# Mutating a nanobody against an archaeal Hsp20 family protein

The site on this Hsp20 family protein, from a Candidatus Bathyarchaeota archaeon, posed a problem of mixed chemistry. Its strands placed nonpolar side chains among amides and charges, so a binder had to cover greasy surface while leaving the polar groups with partners. All structures and binding effects reported here came from computational prediction, not laboratory measurement.

Target sequence: MKEPEPLIDIFQNGDNIMVVAELKGFRKENIKARVEKRRLVLSANAHGRSYHKILSLPKAVVPESMRMAYKNGVVEIILKKAIEAKAIKELAG

Starting nanobody: QVQLQESGGGLVQAGGSLRLSCAASGSDVSKAFTTWYRQAPGKQREWVATMISLGITLYASSVEGRFTLSRDNAKNTVYLQMNSLKPEDTAVYYCNLLWRKRNYWGQGTQVTVSS

Here is the predicted structure of the unmutated complex.
Amino acid sequence: MKEPEPLIDIFQNGDNIMVVAELKGFRKENIKARVEKRRLVLSANAHGRSYHKILSLPKAVVPESMRMAYKNGVVEIILKKAIEAKAIKELAG
Amino acid sequence: QVQLQESGGGLVQAGGSLRLSCAASGSDVSKAFTTWYRQAPGKQREWVATMISLGITLYASSVEGRFTLSRDNAKNTVYLQMNSLKPEDTAVYYCNLLWRKRNYWGQGTQVTVSS
């Protein structure tokens, strides 16, 4: 039986985009997030498990504004909206 | 039924401080995103600051370094400490709570900063 897709919600307010994703079974240091223009790449790796997801964002964001928290199997990511897309700062393999 | 009550607004001299409160009922602020907006006469509503449920805070550039969000989970209340106030901060301030995928709004509290 295939693993069900994690629940992911995207919210907006004012100048922010907020992403909430259910990622049970990881630790914060196992979770990586980066932005490519209007795409958020969310990945996580731990013993025997991996997760990788590319999310389309409703607006371009400022990549250096990203803040992330993880607790009780939930990751919360906050990004500030931008007028123009920013260049990709880094790709993690 | 979720209700929000803002308080703490008033008239203050430039350079002064005020603390706004957003007291929530029928909800749990520790599991919500709390956002302050403000609206000055003749202007669009402007985002001020957000605290996510896990405690990360973000601020508009116009207020960063002067305004601080905090919350008291025992009182189910979120606070906006406003220091070094400027006349440009004059507005009605609104609390928004995003809880269980729904947005709830307070009625607003007036802040007036005189020069």

Residues were numbered sequentially along each chain, not by an antibody scheme. All mutations were in the binder, and each mutant was compared with the template, the best design up to that point.

## 1. Positions 50 and 58

In CDR2, threonine 50 was changed to serine and leucine 58 to tyrosine. The threonine had hydrogen-bonded to target Asn13, and the leucine had rested on target Arg67 and Ile78. The mutant showed a large loss in predicted affinity. It could not be placed reliably, and neither mutation could be blamed alone.

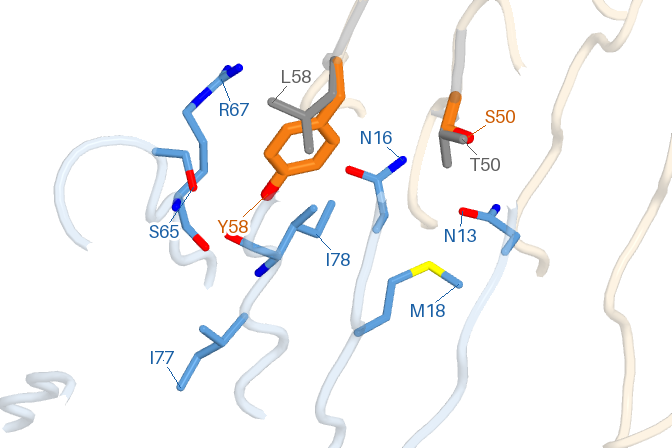
Leucine 58 to tyrosine and threonine 50 to serine, overlaid on the template's pose near target Asn13, Arg67 and Ile78, with old side chains gray, new ones orange and target residues blue. Only one of the repeated predictions is pictured each time, with dashes for its possible hydrogen bonds; the description keeps to bonds found in a majority of the models.

## 2. Position 98

Mutating CDR3 leucine 98, which lay against target Phe11, to glutamate yielded a binder predicted to grip far less firmly. No dependable pose emerged. A charge beside the aromatic ring may have been costly in this template.

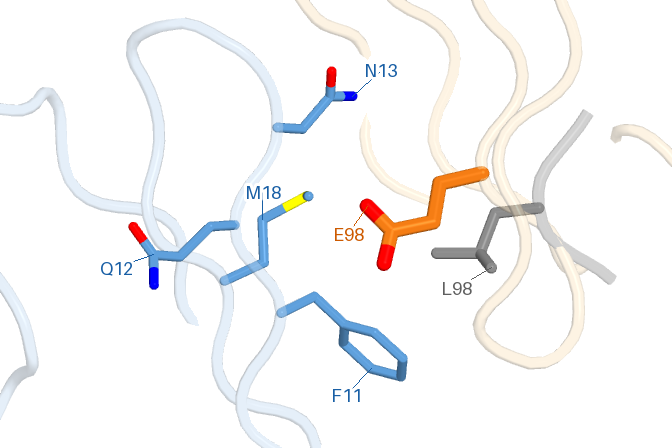
Leucine 98 to glutamate, near target Phe11 and Asn13.

## 3. Position 57

CDR2 threonine 57, whose backbone hydrogen-bonded to target Arg67, became aspartate. This mutant was predicted to underperform the template badly. Its placement was uncertain. Aspartate could form the same bond, but may have suited an extended backbone less well.

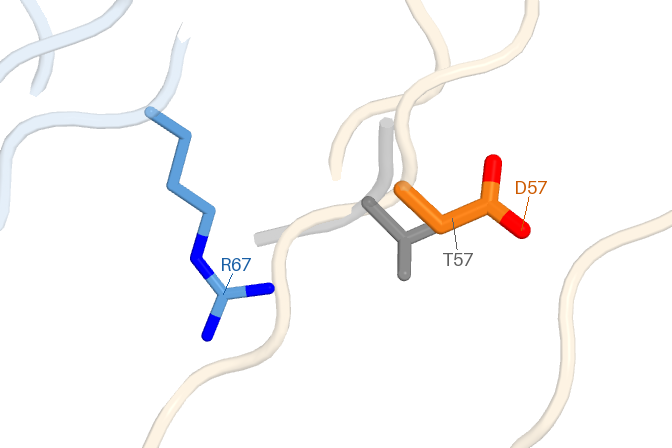
Threonine 57 to aspartate, beside target Arg67.

## 4. Positions 50 and 54

Threonine 50 to tyrosine was paired with leucine 54 to tyrosine. The former had bonded to target Asn13; the latter, also in CDR2, had touched target Ala69, Tyr70 and Lys71 and made a backbone hydrogen bond to Glu76. The predicted effect on binding was strongly unfavorable. The pose was unresolved, and either ring might have caused crowding.

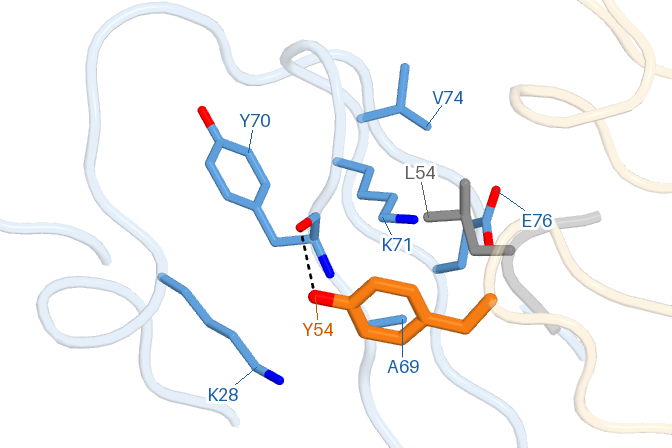
Leucine 54 to tyrosine, near target Ala69, Tyr70, Lys71 and Glu76.

## 5. Positions 52 and 56

Isoleucine 52 to histidine and isoleucine 56 to valine altered CDR2 residues that had covered target Glu76 and Ile78, and Arg67 through Ala69, respectively. The modeled complex was greatly destabilized. No trustworthy structure resulted; together, a more polar and a shorter side chain may have weakened the nonpolar packing.

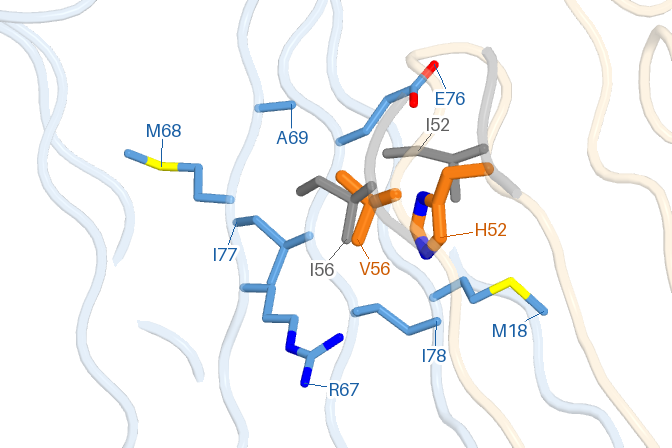
Isoleucine 52 to histidine and isoleucine 56 to valine, near target Arg67, Ala69, Glu76 and Ile78.

## 6. Position 35

CDR1 threonine 35, hydrogen-bonded to target Asn13, was mutated to tyrosine. Predicted engagement was enhanced, and this mutant became the template.

The ring lay against target Asn13, which gained a hydrogen bond from binder Asn96. Binder Thr50 bonded to target Asn16 and binder Leu58 reached target Lys80, although binder Ile52 lost target Glu76. The larger side chain probably filled space and helped its neighbors find partners.

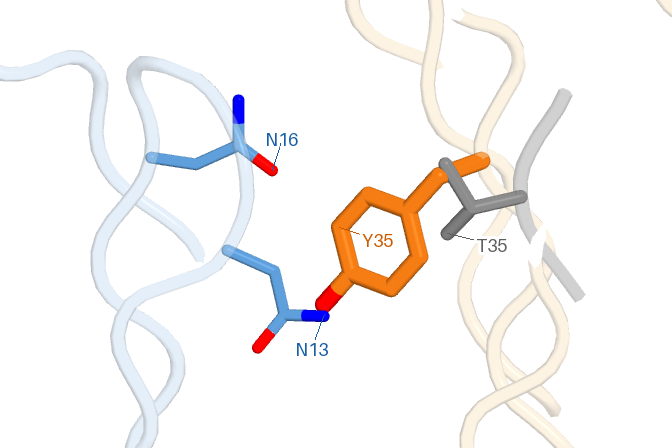
Threonine 35 to tyrosine, with target Asn13 and Asn16.

## 7. Position 101

CDR3 lysine 101, which formed a salt bridge with target Asp9 and touched Phe11, was changed to arginine. The binder showed a gain in predicted affinity, and the mutation was carried forward. The salt bridge persisted without the Phe11 contact, so the broad guanidinium group may simply have paired better with the carboxylate.

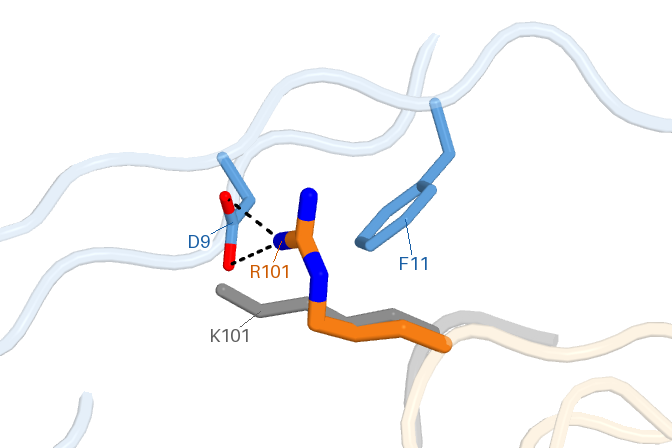
Lysine 101 to arginine, with target Asp9 and Phe11.

## 8. Position 33

CDR1 phenylalanine 33 had nestled among target Phe11, Met18, Val20 and Glu76. Changing it to leucine gave a much weaker predicted grip. The mutant lacked a reliable pose, suggesting that leucine could not cover this largely nonpolar patch as the ring did.

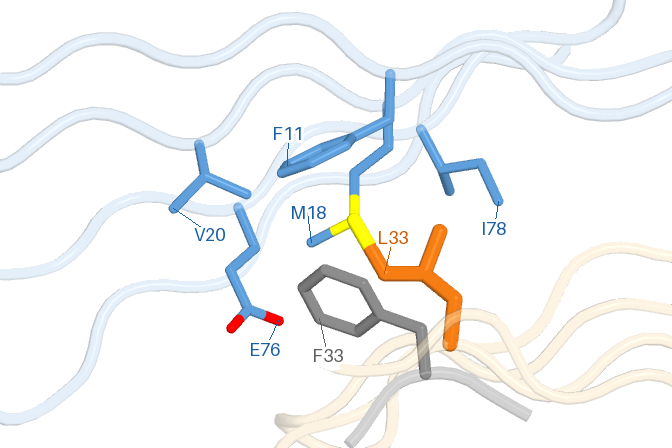
Phenylalanine 33 to leucine, among target Phe11, Met18, Val20 and Glu76.

## 9. Position 35

Tyrosine 35, resting on target Asn13, was reverted to threonine. The mutant was expected to fall far short of the template. The hydrogen bond to Asn13 returned and binder Trp47 reached that residue, but binder Phe33 lost target Phe11 and binder Tyr37 lost target Gly14. The ring had apparently supported the surrounding contacts.

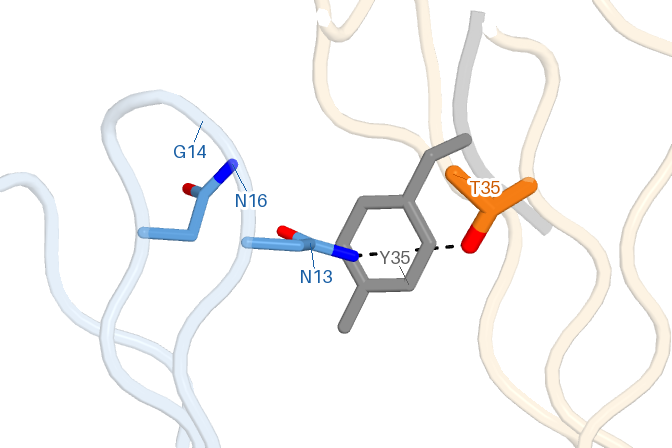
Tyrosine 35 to threonine, with target Asn13, Gly14 and Asn16.

## 10. Position 98

Leucine 98, in contact with target Phe11, was mutated to isoleucine. The computed effect on binding was highly unfavorable. No credible pose was found. With hydrophobicity nearly unchanged, branching next to the backbone was a possible cause.

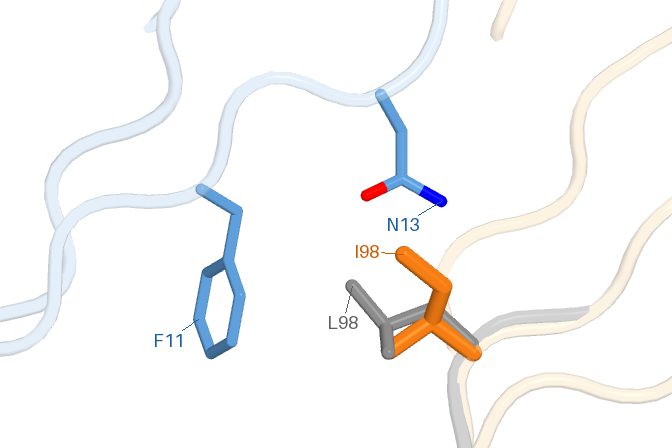
Leucine 98 to isoleucine, overlaid on the template's pose near target Phe11 and Asn13.

## 11. Positions 33 and 59

Phenylalanine 33 to tyrosine added a hydroxyl at the target's Phe11 and Met18 patch. Tyrosine 59 to phenylalanine removed one from a CDR2 residue whose backbone bonded to target Lys80. When the pair was modeled, the complex was severely destabilized. Its geometry was uncertain; burying the new hydroxyl may have been costly, but that mutation was not isolated.

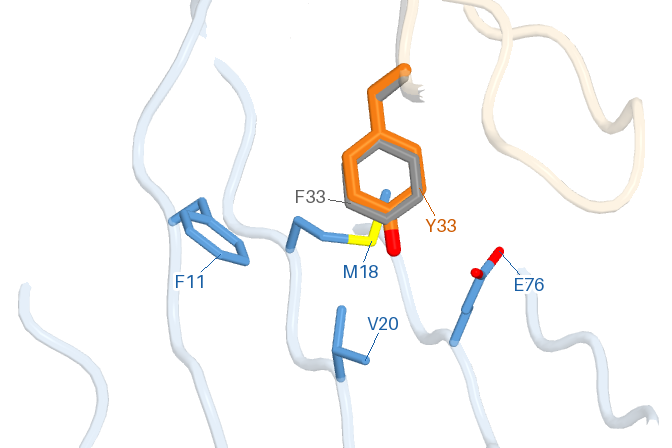
Phenylalanine 33 to tyrosine, overlaid on the template's pose near target Phe11, Met18 and Val20.

## 12. Position 98

Leucine 98, next to target Phe11, became phenylalanine. Predicted engagement was greatly impaired. The new ring still touched Phe11, binder Tyr35 gained target Met18 as binder Ile52 lost it, and binder Tyr37 bonded to target Asn13. These contacts did not explain the loss.

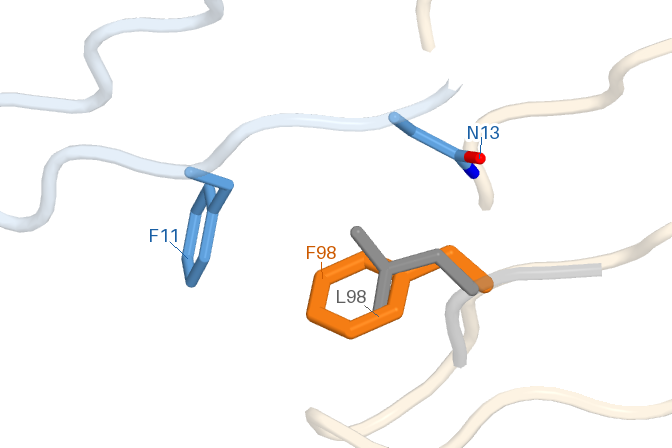
Leucine 98 to phenylalanine, with target Phe11 and Asn13.

## 13. Position 35

Tyrosine 35, which lay over target Asn13, was mutated to valine. Predicted affinity dropped sharply relative to the template. The binding mode was undefined, and valine, like threonine, was probably too short to fill the space.

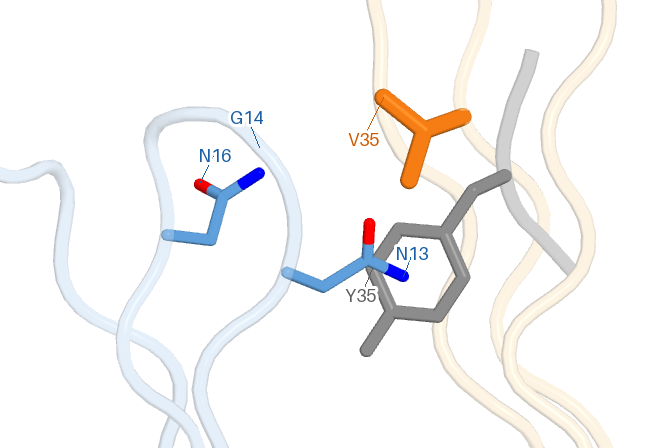
Tyrosine 35 to valine, near target Asn13, Gly14 and Asn16.

## 14. Position 35

Tyrosine 35 to methionine put a flexible chain where the ring had met target Asn13. This binder was predicted to hold the target far less firmly. It had no dependable placement, suggesting that length could not replace a flat, rigid ring.

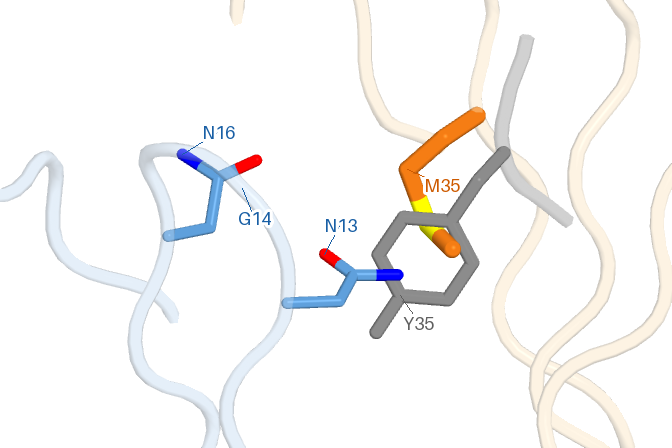
Tyrosine 35 to methionine, near target Asn13, Gly14 and Asn16.

## 15. Position 33

Phenylalanine 33, seated on target Phe11, Met18, Val20 and Glu76, was changed to asparagine. The mutant was predicted to trail the template by a wide margin. Its pose was unreliable, and a small amide presumably left the nonpolar patch poorly covered.

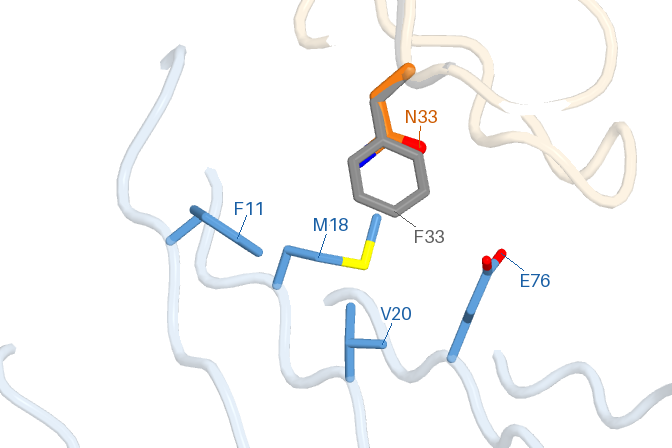
Phenylalanine 33 to asparagine, overlaid on the template's pose near target Phe11, Met18 and Val20.

## 16. Positions 33 and 54

Phenylalanine 33 to tyrosine and leucine 54 to tryptophan enlarged the residues facing the target's Met18 patch and its Ala69 to Lys71 stretch, respectively. The predicted effect was very unfavorable. No well-defined complex emerged, and added bulk at either position could have been responsible.

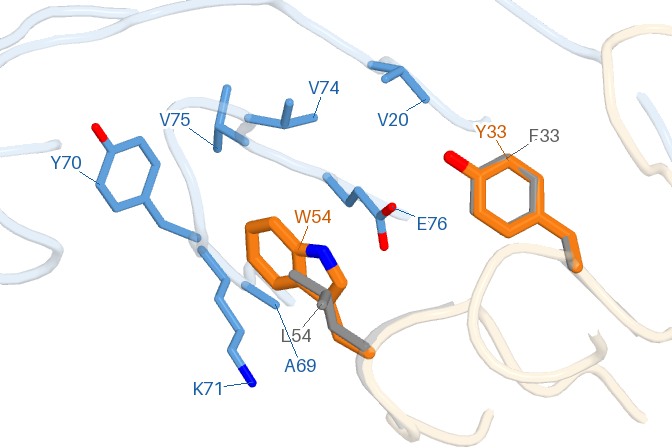
Leucine 54 to tryptophan and phenylalanine 33 to tyrosine, overlaid on the template's pose near target Val20, Ala69, Lys71 and Glu76.

## 17. Positions 58 and 98

Leucine 58 to glutamine was combined with leucine 98 to glutamate. The first leucine had touched target Ile78 and Lys80, and the second target Phe11. The modeled complex was stabilized, and both mutations entered the template.

Binder Gln58 kept those contacts and hydrogen-bonded to target Asn16 and the Ser65 backbone, while binder Glu98 still lay against target Phe11. Binder Tyr35, Tyr37 and Ser53 gained contacts with target Met18, Asn13 and Glu76, respectively; binder Phe33 lost target Glu76 and binder Ile52 lost target Met18. The amide's new bonds plausibly helped, but neither mutation was tested alone on this template. The contrast with mutant 2 suggested that the effect of Glu98 depended on context.

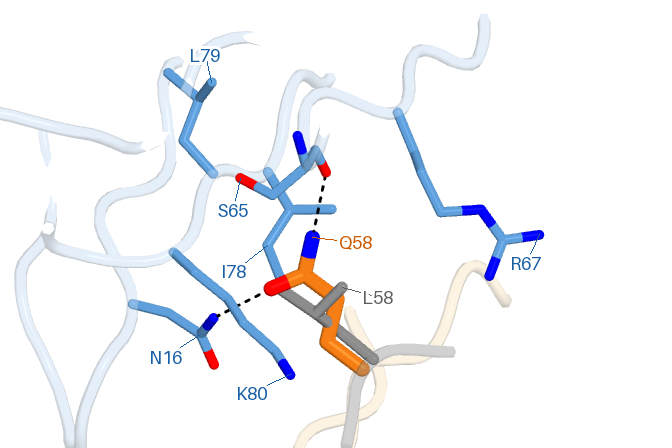
Leucine 58 to glutamine, with target Asn16, Ser65, Ile78 and Lys80.

## 18. Position 35

Tyrosine 35, now against target Asn13 and Met18, was again reverted to threonine. Predicted engagement was severely impaired. Threonine only grazed Asn13, and binder Thr50 switched its bond from target Asn16 to Asn13. Binder Tyr37 lost target Asn13 and binder Trp47 lost target Gly14, again suggesting that the ring organized its neighbors.

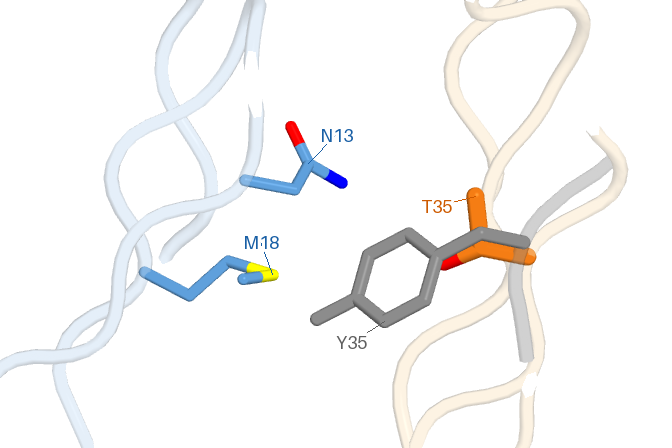
Tyrosine 35 to threonine, with target Asn13 and Met18.

## What the predictions favored

Mutant 17 was the best design overall, carrying Tyr35, Gln58, Glu98 and Arg101. Its interface was modeled with confidence, and its predicted binding far exceeded that of the starting nanobody.

Final sequence: QVQLQESGGGLVQAGGSLRLSCAASGSDVSKAFTYWYRQAPGKQREWVATMISLGITQYASSVEGRFTLSRDNAKNTVYLQMNSLKPEDTAVYYCNLEWRRRNYWGQGTQVTVSS

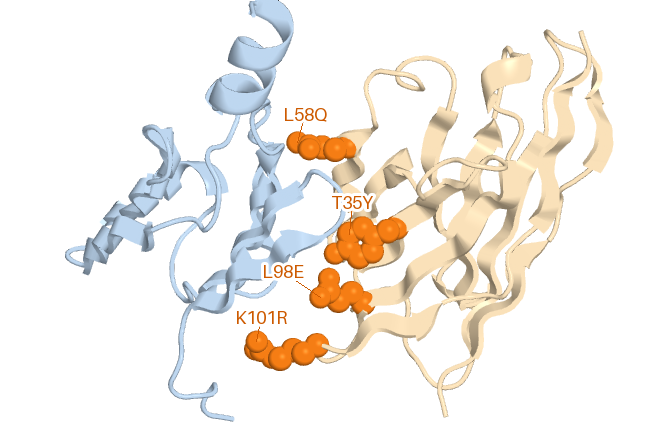
The final complex, with the target pale blue, the binder pale orange and side chains that differ from the start as orange spheres.

The predictions favored two CDR1 rings: phenylalanine at binder position 33 over target Phe11 and Met18, and tyrosine at 35 over target Asn13 and Met18. They preferred arginine to lysine at 101, opposite target Asp9. Glutamine at 58, combining packing with hydrogen bonds, was favored together with glutamate at 98. The rest of CDR2 retained aliphatic side chains at 52, 54 and 56 and backbone bonds to target Arg67, Glu76 and Lys80.

The predictions argued against smaller or nonaromatic residues at 33 and 35, aspartate at 57, and isoleucine or phenylalanine at 98, as well as glutamate at 98 in the otherwise unchanged starting design. Larger rings at 50, 54 and 58 and tyrosine at 33 appeared only in disfavored pairs, so the case for avoiding them was less certain.